Client: An arginine on one helix of my target, an AMP-binding protein from Gammaproteobacteria, meets both CDR1 and CDR3 of a nanobody, as well as CDR2.

The target sequence is: MVTANRLPLEVFFEREKRHPQRRYLVQPIGGGRVEELSWGEVGDQARRAAAWLRSLDLPAGSRIAIISKNCAHWIVTDLAIWMAGHVSVPLYPNLTAESARQVLEHSESAVVFVGKLDDWPAMAPGVPEGIPTVALAL

The starting nanobody is: QVQLVESGGGLVQAGGSLRLSCAASGSVSETFTRGWYRQAPGKQRDFLAVILHEYLALYADSVKGRFTISRDNAKNTAYLQMNSLKVEDTAVYYCAAAHREGPSADYWGQGTQVTVSS

In silico complex, binder last:
Amino acid sequence: MVTANRLPLEVFFEREKRHPQRRYLVQPIGGGRVEELSWGEVGDQARRAAAWLRSLDLPAGSRIAIISKNCAHWIVTDLAIWMAGHVSVPLYPNLTAESARQVLEHSESAVVFVGKLDDWPAMAPGVPEGIPTVALAL
Amino acid sequence: QVQLVESGGGLVQAGGSLRLSCAASGSVSETFTRGWYRQAPGKQRDFLAVILHEYLALYADSVKGRFTISRDNAKNTAYLQMNSLKVEDTAVYYCAAAHREGPSADYWGQGTQVTVSS
């Protein structure tokens, strides 16, 4: 029985170390094709994204928003935020622009990651001016 | 020692396209993160794109859909395909490389000028 209080990042590192080549996530890449990602491959992508986040020189514990439907990229982004020493702020993918603004302002999010969304143009006006917004894209 | 050299900049009319290249020399490995930035006169350097994996990249929202980052590991070269260029895309474009787990960008190119005329 594992310890009930372990952080998700600690669980990830344990699994990555134990089974780096074992399949972890499946990511559709278009045309009916999928990419299968091992624990090691997810870790590599997350570390690269974390390095990018560290390049922004944000104070430790900064809030980093994620607006996305569930997908492999969302999991990579959470891991990256945690690896960079920051706090993940997930938003529902179907919020109105007004609701998204309220969450982003209340959390004082410093960066917005935009992932898989049905209607990003409708939500985008909710992002406060001056907050760097980046997209995860294939 | 690693050196990064940008090429492919120049003058282009609005609506046009350019493809920038960033050749790396020295010991840049596949584990390095490759990215593109730009700096317009009087402004801070802006992030544009970074490759995270073969099928995954991050883009500044302002350029997503118009710009595409890619790389060719055999040639140790990263690329930025820029389509539907606008006058506000006028800037010096820099490529960068960083160790996957290191500090922020470890290496920068000297930049290539892109000028978009109306």

How do they fit together?

Consultant: Every structure and outcome here comes from computation, with nothing measured. Numbering runs sequentially along each chain, without an antibody scheme. That arginine, target R48, hydrogen-bonds to the CDR1 backbone. Nearby, target W52 is covered by binder F47, V50 and L58. Binder A57, Y59 and D61 pair backbone to backbone with target A137, A135 and T133, while CDR3 lies along the helix from target D44 to S55.

Client: What does G102E+S104K do in CDR3?

Consultant: The pair is computed to be neutral. Binder G102 has a backbone hydrogen bond to target R54, whereas glutamate there only grazes target A51. Position 104 trades packing on target S55 for a salt bridge with target D57, and binder L56 and P103 pick up contacts. Gains and losses may cancel, and the starting design remains the running best.

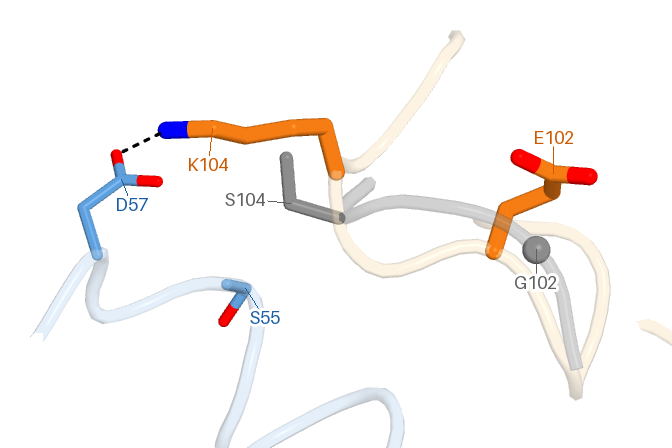
G102E+S104K near target S55 and D57, with old side chains in gray, new ones in orange and target residues in blue. Each close-up shows one of several predicted models, with close polar atoms joined by dashes; a bond that most other predictions lack is treated as absent in the text.

Client: And G102Y alone?

Consultant: That is computed to be strongly unfavorable. The glycine's backbone bond to target R54 gives way to a complex that cannot be placed reliably. Since glutamate is tolerated here alongside S104K, glycine is not indispensable, but a bulky ring may not suit the loop.

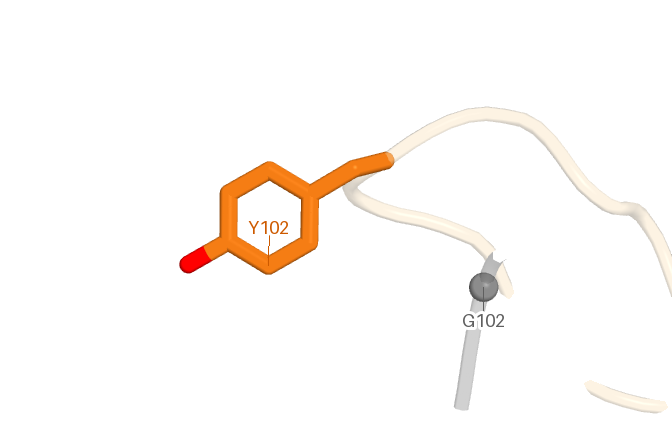
G102Y overlaid on the earlier pose, with no target residue close enough to draw.

Client: How about L56V+G102R?

Consultant: Together they are computed to be very unfavorable, with no dependable binding geometry. Binder L56 in CDR2 rests on target H73 and L136, which a shorter valine might not reach. Arginine at 102 could also be repelled by target R54. Either change could be responsible.

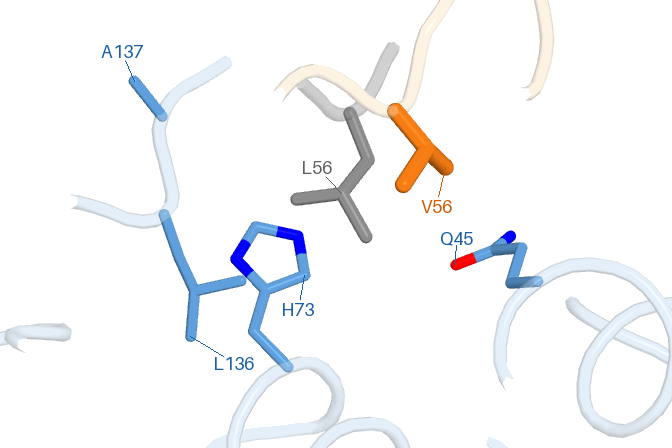
L56V overlaid on the earlier pose, near target Q45, H73, L136 and A137.

Client: What happens with Y55S in CDR2?

Consultant: It is computed to be favorable, and becomes the running best. The tyrosine leans on target I29; serine instead hydrogen-bonds to target E35 and Q45, and binder L56 now packs on Q45 too. A small hydroxyl side chain seems to suit this polar spot, even though binder F32 loses its bond to target R48 and binder R100 its packing on target D44.

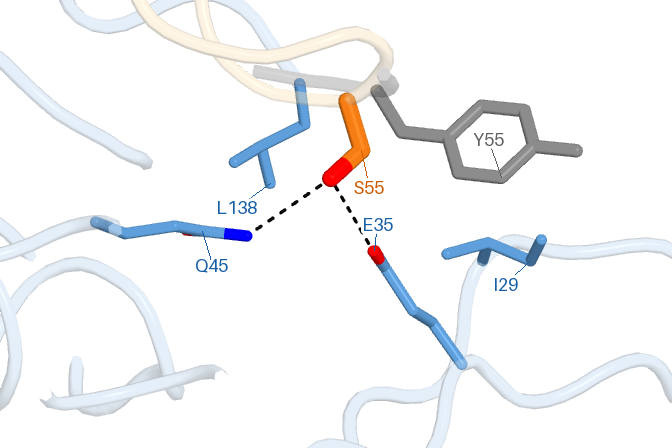
Y55S with target I29, E35, Q45 and L138.

Client: From there, what about S55G+R100M?

Consultant: This round is computed to be strongly unfavorable, and the docking becomes uncertain. Glycine lacks the hydroxyl that bonds to target E35 and Q45, and methionine in CDR3 cannot make arginine's salt bridge with target D44. Polar groups disappear at both positions, so neither can take the blame alone.

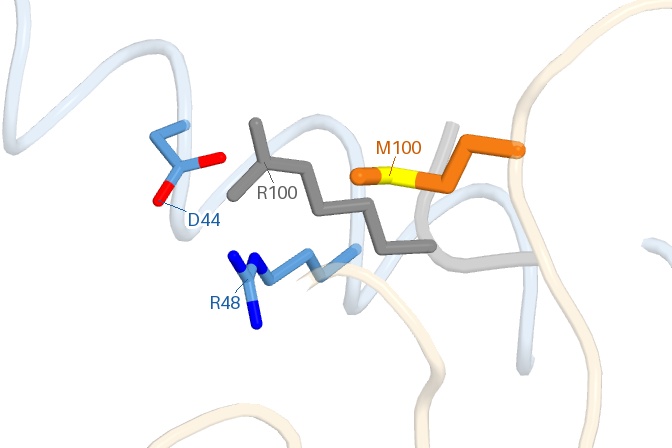
R100M overlaid on the earlier pose, beside target D44 and R48.

Client: How does L52I fare in CDR2?

Consultant: The swap is computed to make little difference and is not kept. Binder L52 packs on target R48 and A49, with a backbone bond to R48. Isoleucine keeps the packing and adds target Q45, but that bond goes, as does the contact between binder L56 and Q45. A similarly sized hydrophobic side chain apparently does the same job.

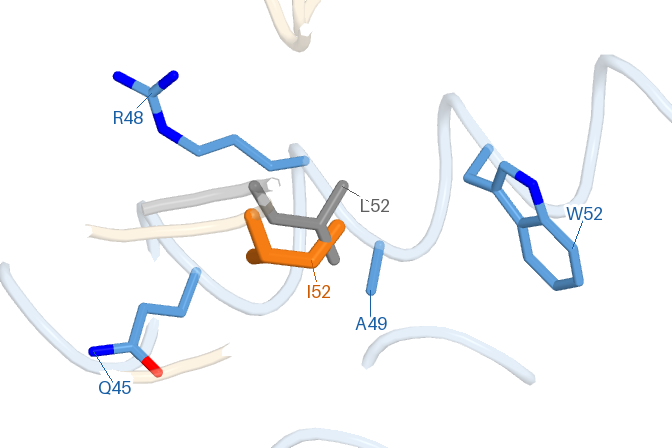
L52I among target Q45, R48, A49 and W52.

Client: And L52A at the same position?

Consultant: Alanine is computed to be highly unfavorable. No trustworthy pose emerges, so its contacts are unknown. A methyl group probably cannot cover target A49 and the hydrocarbon stem of R48 as leucine and isoleucine do.

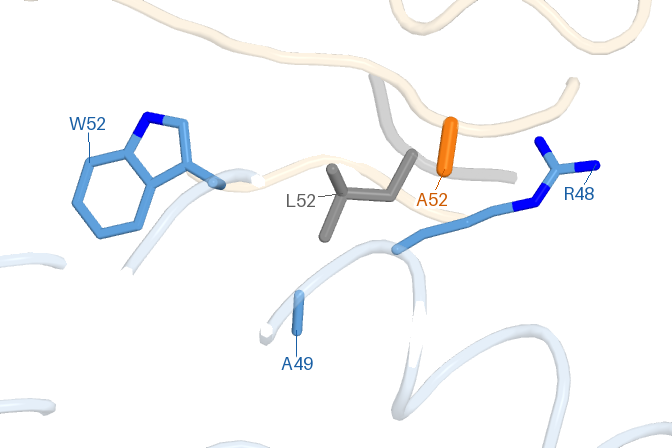
L52A overlaid on the earlier pose, near target R48, A49 and W52.

Client: What does R100S do?

Consultant: It is computed to be neutral, so the arginine stays. Serine still packs on target R48 but gives up the salt bridge with target D44, and binder L56 slips off target H73. The arginine also holds its positive charge close to R48, so relief from that repulsion may offset the lost bridge.

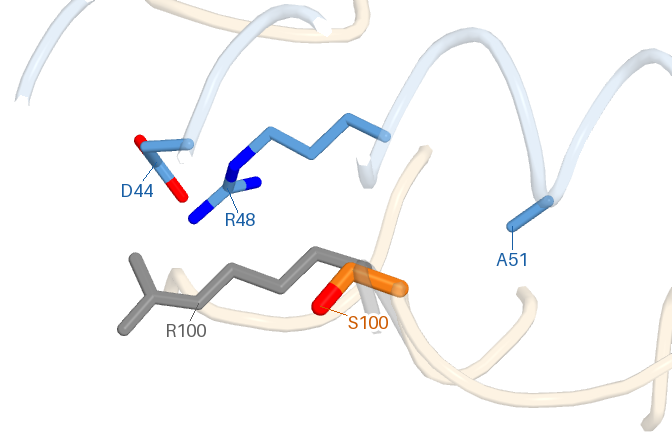
R100S with target D44, R48 and A51.

Client: What about L58F in CDR2?

Consultant: The computed effect is again about nil, and the running best stands. Leucine already sits in the hydrophobic patch formed by target W52, F113, V134 and L136. Phenylalanine keeps those neighbors and reaches target A49 as well. The patch seems to have room for a ring without rewarding it.

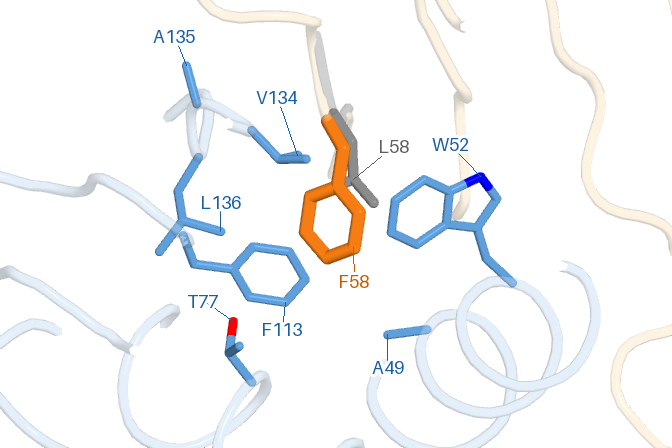
L58F among target A49, W52, T77, F113, V134, A135 and L136.

Client: And the charge reversal E101K in CDR3?

Consultant: That one is computed to be unfavorable. Both side chains merely brush target R54, and binder S104 even gains packing on target S55, so the contacts don't explain it. One possibility is that lysine is unwelcome along a helix bearing target R47, R48 and R54.

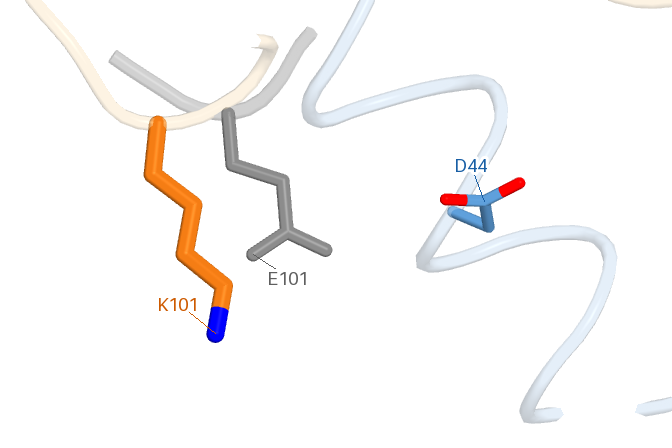
E101K with target D44.

Client: What comes of G102F+P103L?

Consultant: The combination is computed to be strongly unfavorable, leaving the nanobody's position unresolved. In the running best, both original residues only skim target R54. Replacing glycine and proline may reshape the CDR3 loop. The result echoes tyrosine at 102, though the share due to P103L is unknown.

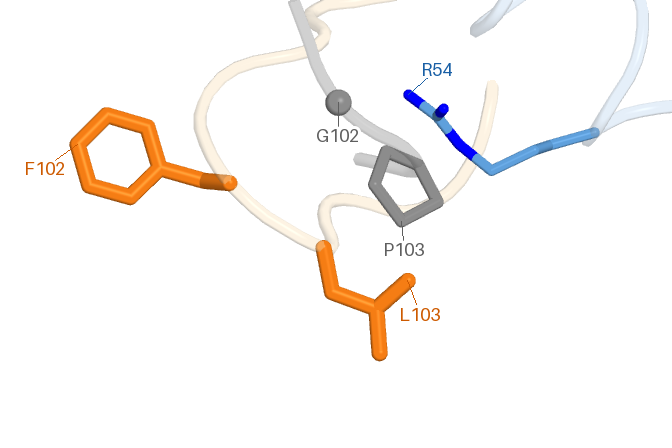
G102F+P103L overlaid on the earlier pose, beside target R54.

Client: Back in CDR2, how about L52F+Y59S?

Consultant: These are computed to be very unfavorable together, and no convincing complex forms. Phenylalanine may be too large where leucine fits against target R48 and A49. Serine could in principle keep the backbone pairing of binder Y59 with target A135, but it lacks the ring to lie on target A137. The two effects cannot be separated.

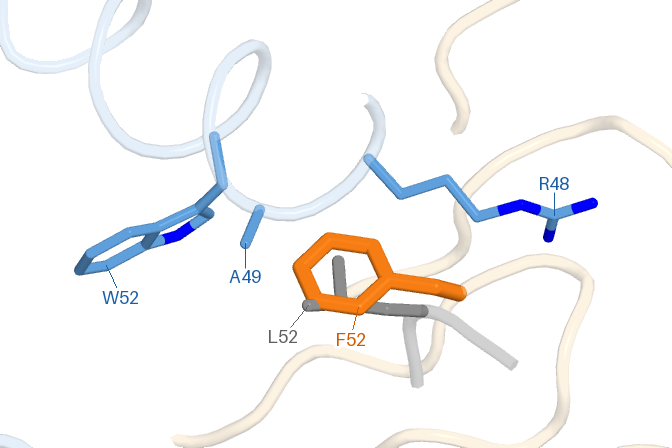
L52F overlaid on the earlier pose, near target R48, A49 and W52.

Client: And V50W+R100N?

Consultant: This pair is computed to be heavily unfavorable, without a reliable pose. Binder V50 in CDR2 packs on target W52, where another tryptophan could well clash. Asparagine gives up the salt bridge with target D44, but so does the tolerated serine. That points suspicion at V50W, although it is never tried alone.

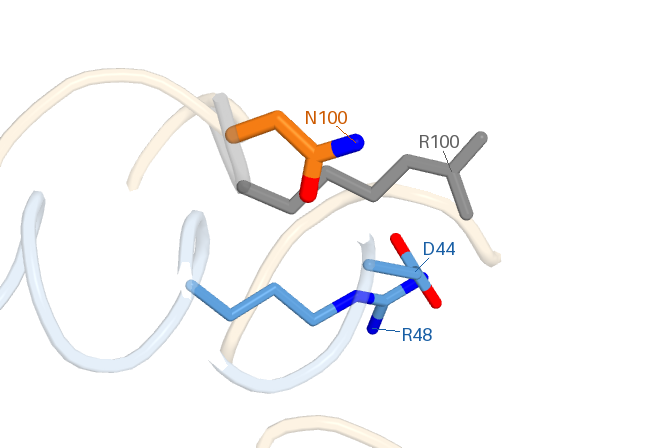
R100N overlaid on the earlier pose, beside target D44 and R48.

Client: What about L56F+D106E?

Consultant: They are computed to be favorable, and both enter the running best. Leucine at 56 touches target Q45 and H73; phenylalanine keeps these and extends to target V76 and L136. In CDR3, binder D106 has no lasting contact, while the longer glutamate packs on and hydrogen-bonds to target S55. Binder F32 regains its bond to target R48, and binder E101 packs on target R47. Longer reach may help at both positions, so the credit stays with the pair.

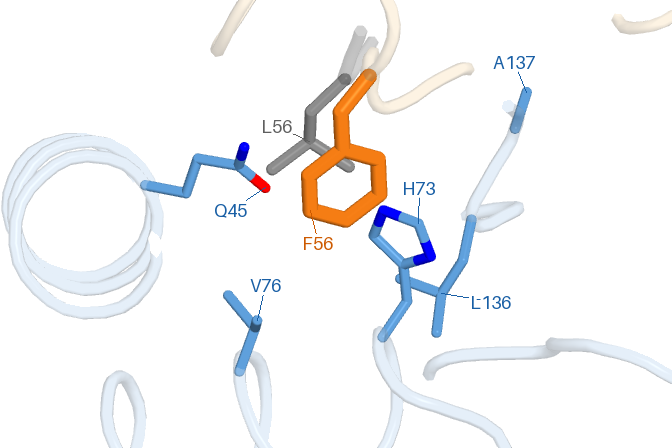
L56F among target Q45, H73, V76, L136 and A137.

Client: What does F56S then do?

Consultant: It is computed to be strongly unfavorable. The ring's packing on target Q45, H73, V76 and L136 is replaced by an arrangement too uncertain to read. A small polar side chain presumably leaves this pocket unfilled. That fits the earlier valine result and suggests a need for hydrophobic bulk, without showing how much L56F contributes over leucine.

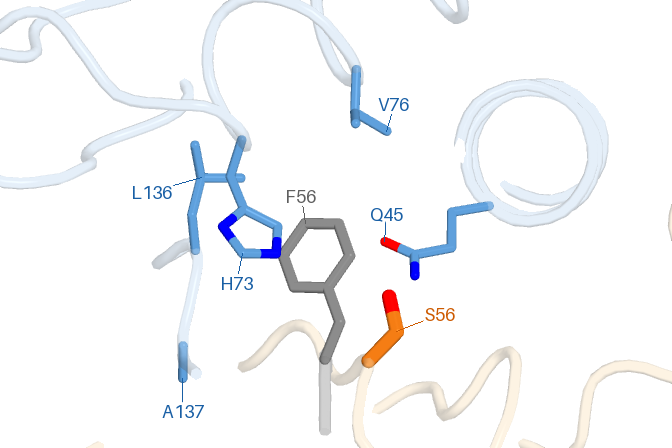
F56S overlaid on the earlier pose, near target Q45, H73, V76, L136 and A137.

Client: How does R100V fare?

Consultant: Valine is computed to be unfavorable. It loses the salt bridge with target D44 and only grazes target R48, A51 and R54. Binder F32 and T33 also let go of R48, while binder H53 shifts from target Q45 onto it. Serine, in an earlier running best, does without the bridge but keeps packing on R48, so disturbance around R48 is the likelier cost.

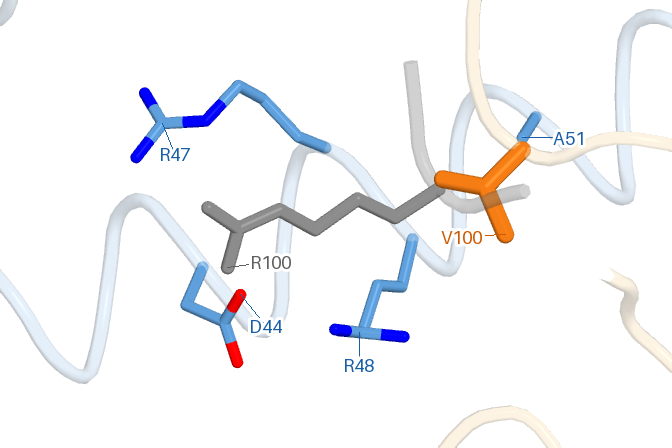
R100V with target D44, R47, R48 and A51.

Client: And A98I in CDR3?

Consultant: This change is computed to be favorable and is carried forward. Alanine makes no consistent contact, whereas isoleucine packs on target A51, and binder T33 gains a hydrogen bond to target R48. The larger hydrophobic side chain plausibly fills a gap over the helix. That seems to outweigh losing binder E101's salt bridge with target R47 and binder E106's packing on target S55.

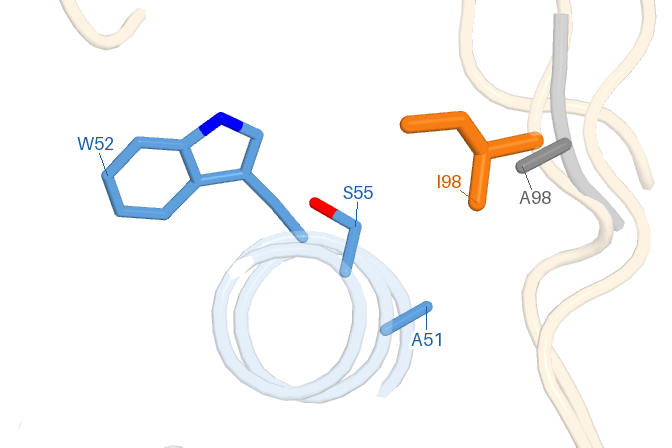
A98I beside target A51, W52 and S55.

Client: Which design comes out best overall?

Consultant: The one carrying Y55S+L56F+A98I+D106E. It is computed to be far more favorable than the start, and its interface is predicted with confidence.

Its sequence is: QVQLVESGGGLVQAGGSLRLSCAASGSVSETFTRGWYRQAPGKQRDFLAVILHESFALYADSVKGRFTISRDNAKNTAYLQMNSLKVEDTAVYYCAAIHREGPSAEYWGQGTQVTVSS

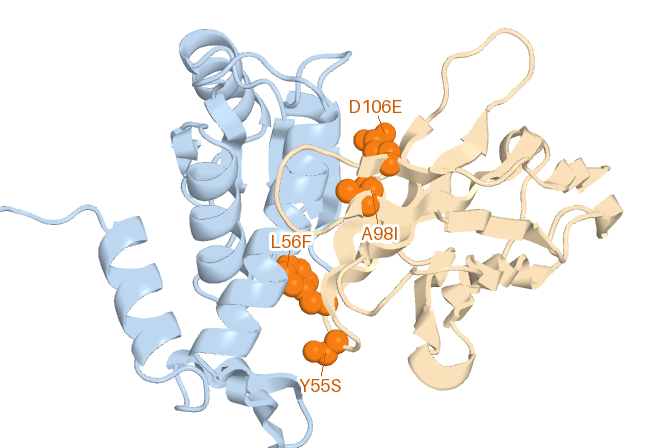
The whole final complex, with the target in pale blue, the binder in pale orange and side chains that differ from the start as orange spheres.

Client: So what does this target want from a binder?

Consultant: The predictions favor hydrophobic cover around target W52, framed by hydrogen bonds. Binder F47, V50 and L58 supply that cover, with phenylalanine also acceptable at 58. Position 52 needs a mid-sized side chain, leucine or isoleucine, against target R48 and A49. Position 56 wants hydrophobic bulk, such as phenylalanine, against target H73, V76 and L136, and isoleucine at 98 suits target A51.

On the polar side, the favored design has serine at 55 bonding to target E35, CDR1 bonding to target R48, and binder A57, Y59 and D61 pairing with the target backbone. Arginine at 100 bridges to target D44, though serine there does about as well.

The predictions argue against shrinking 52 to alanine or 56 to serine, and against valine at 100, lysine at 101 and aromatic rings at 102. Large rings at 50 and 52 are also suspect, but that evidence comes only from paired changes.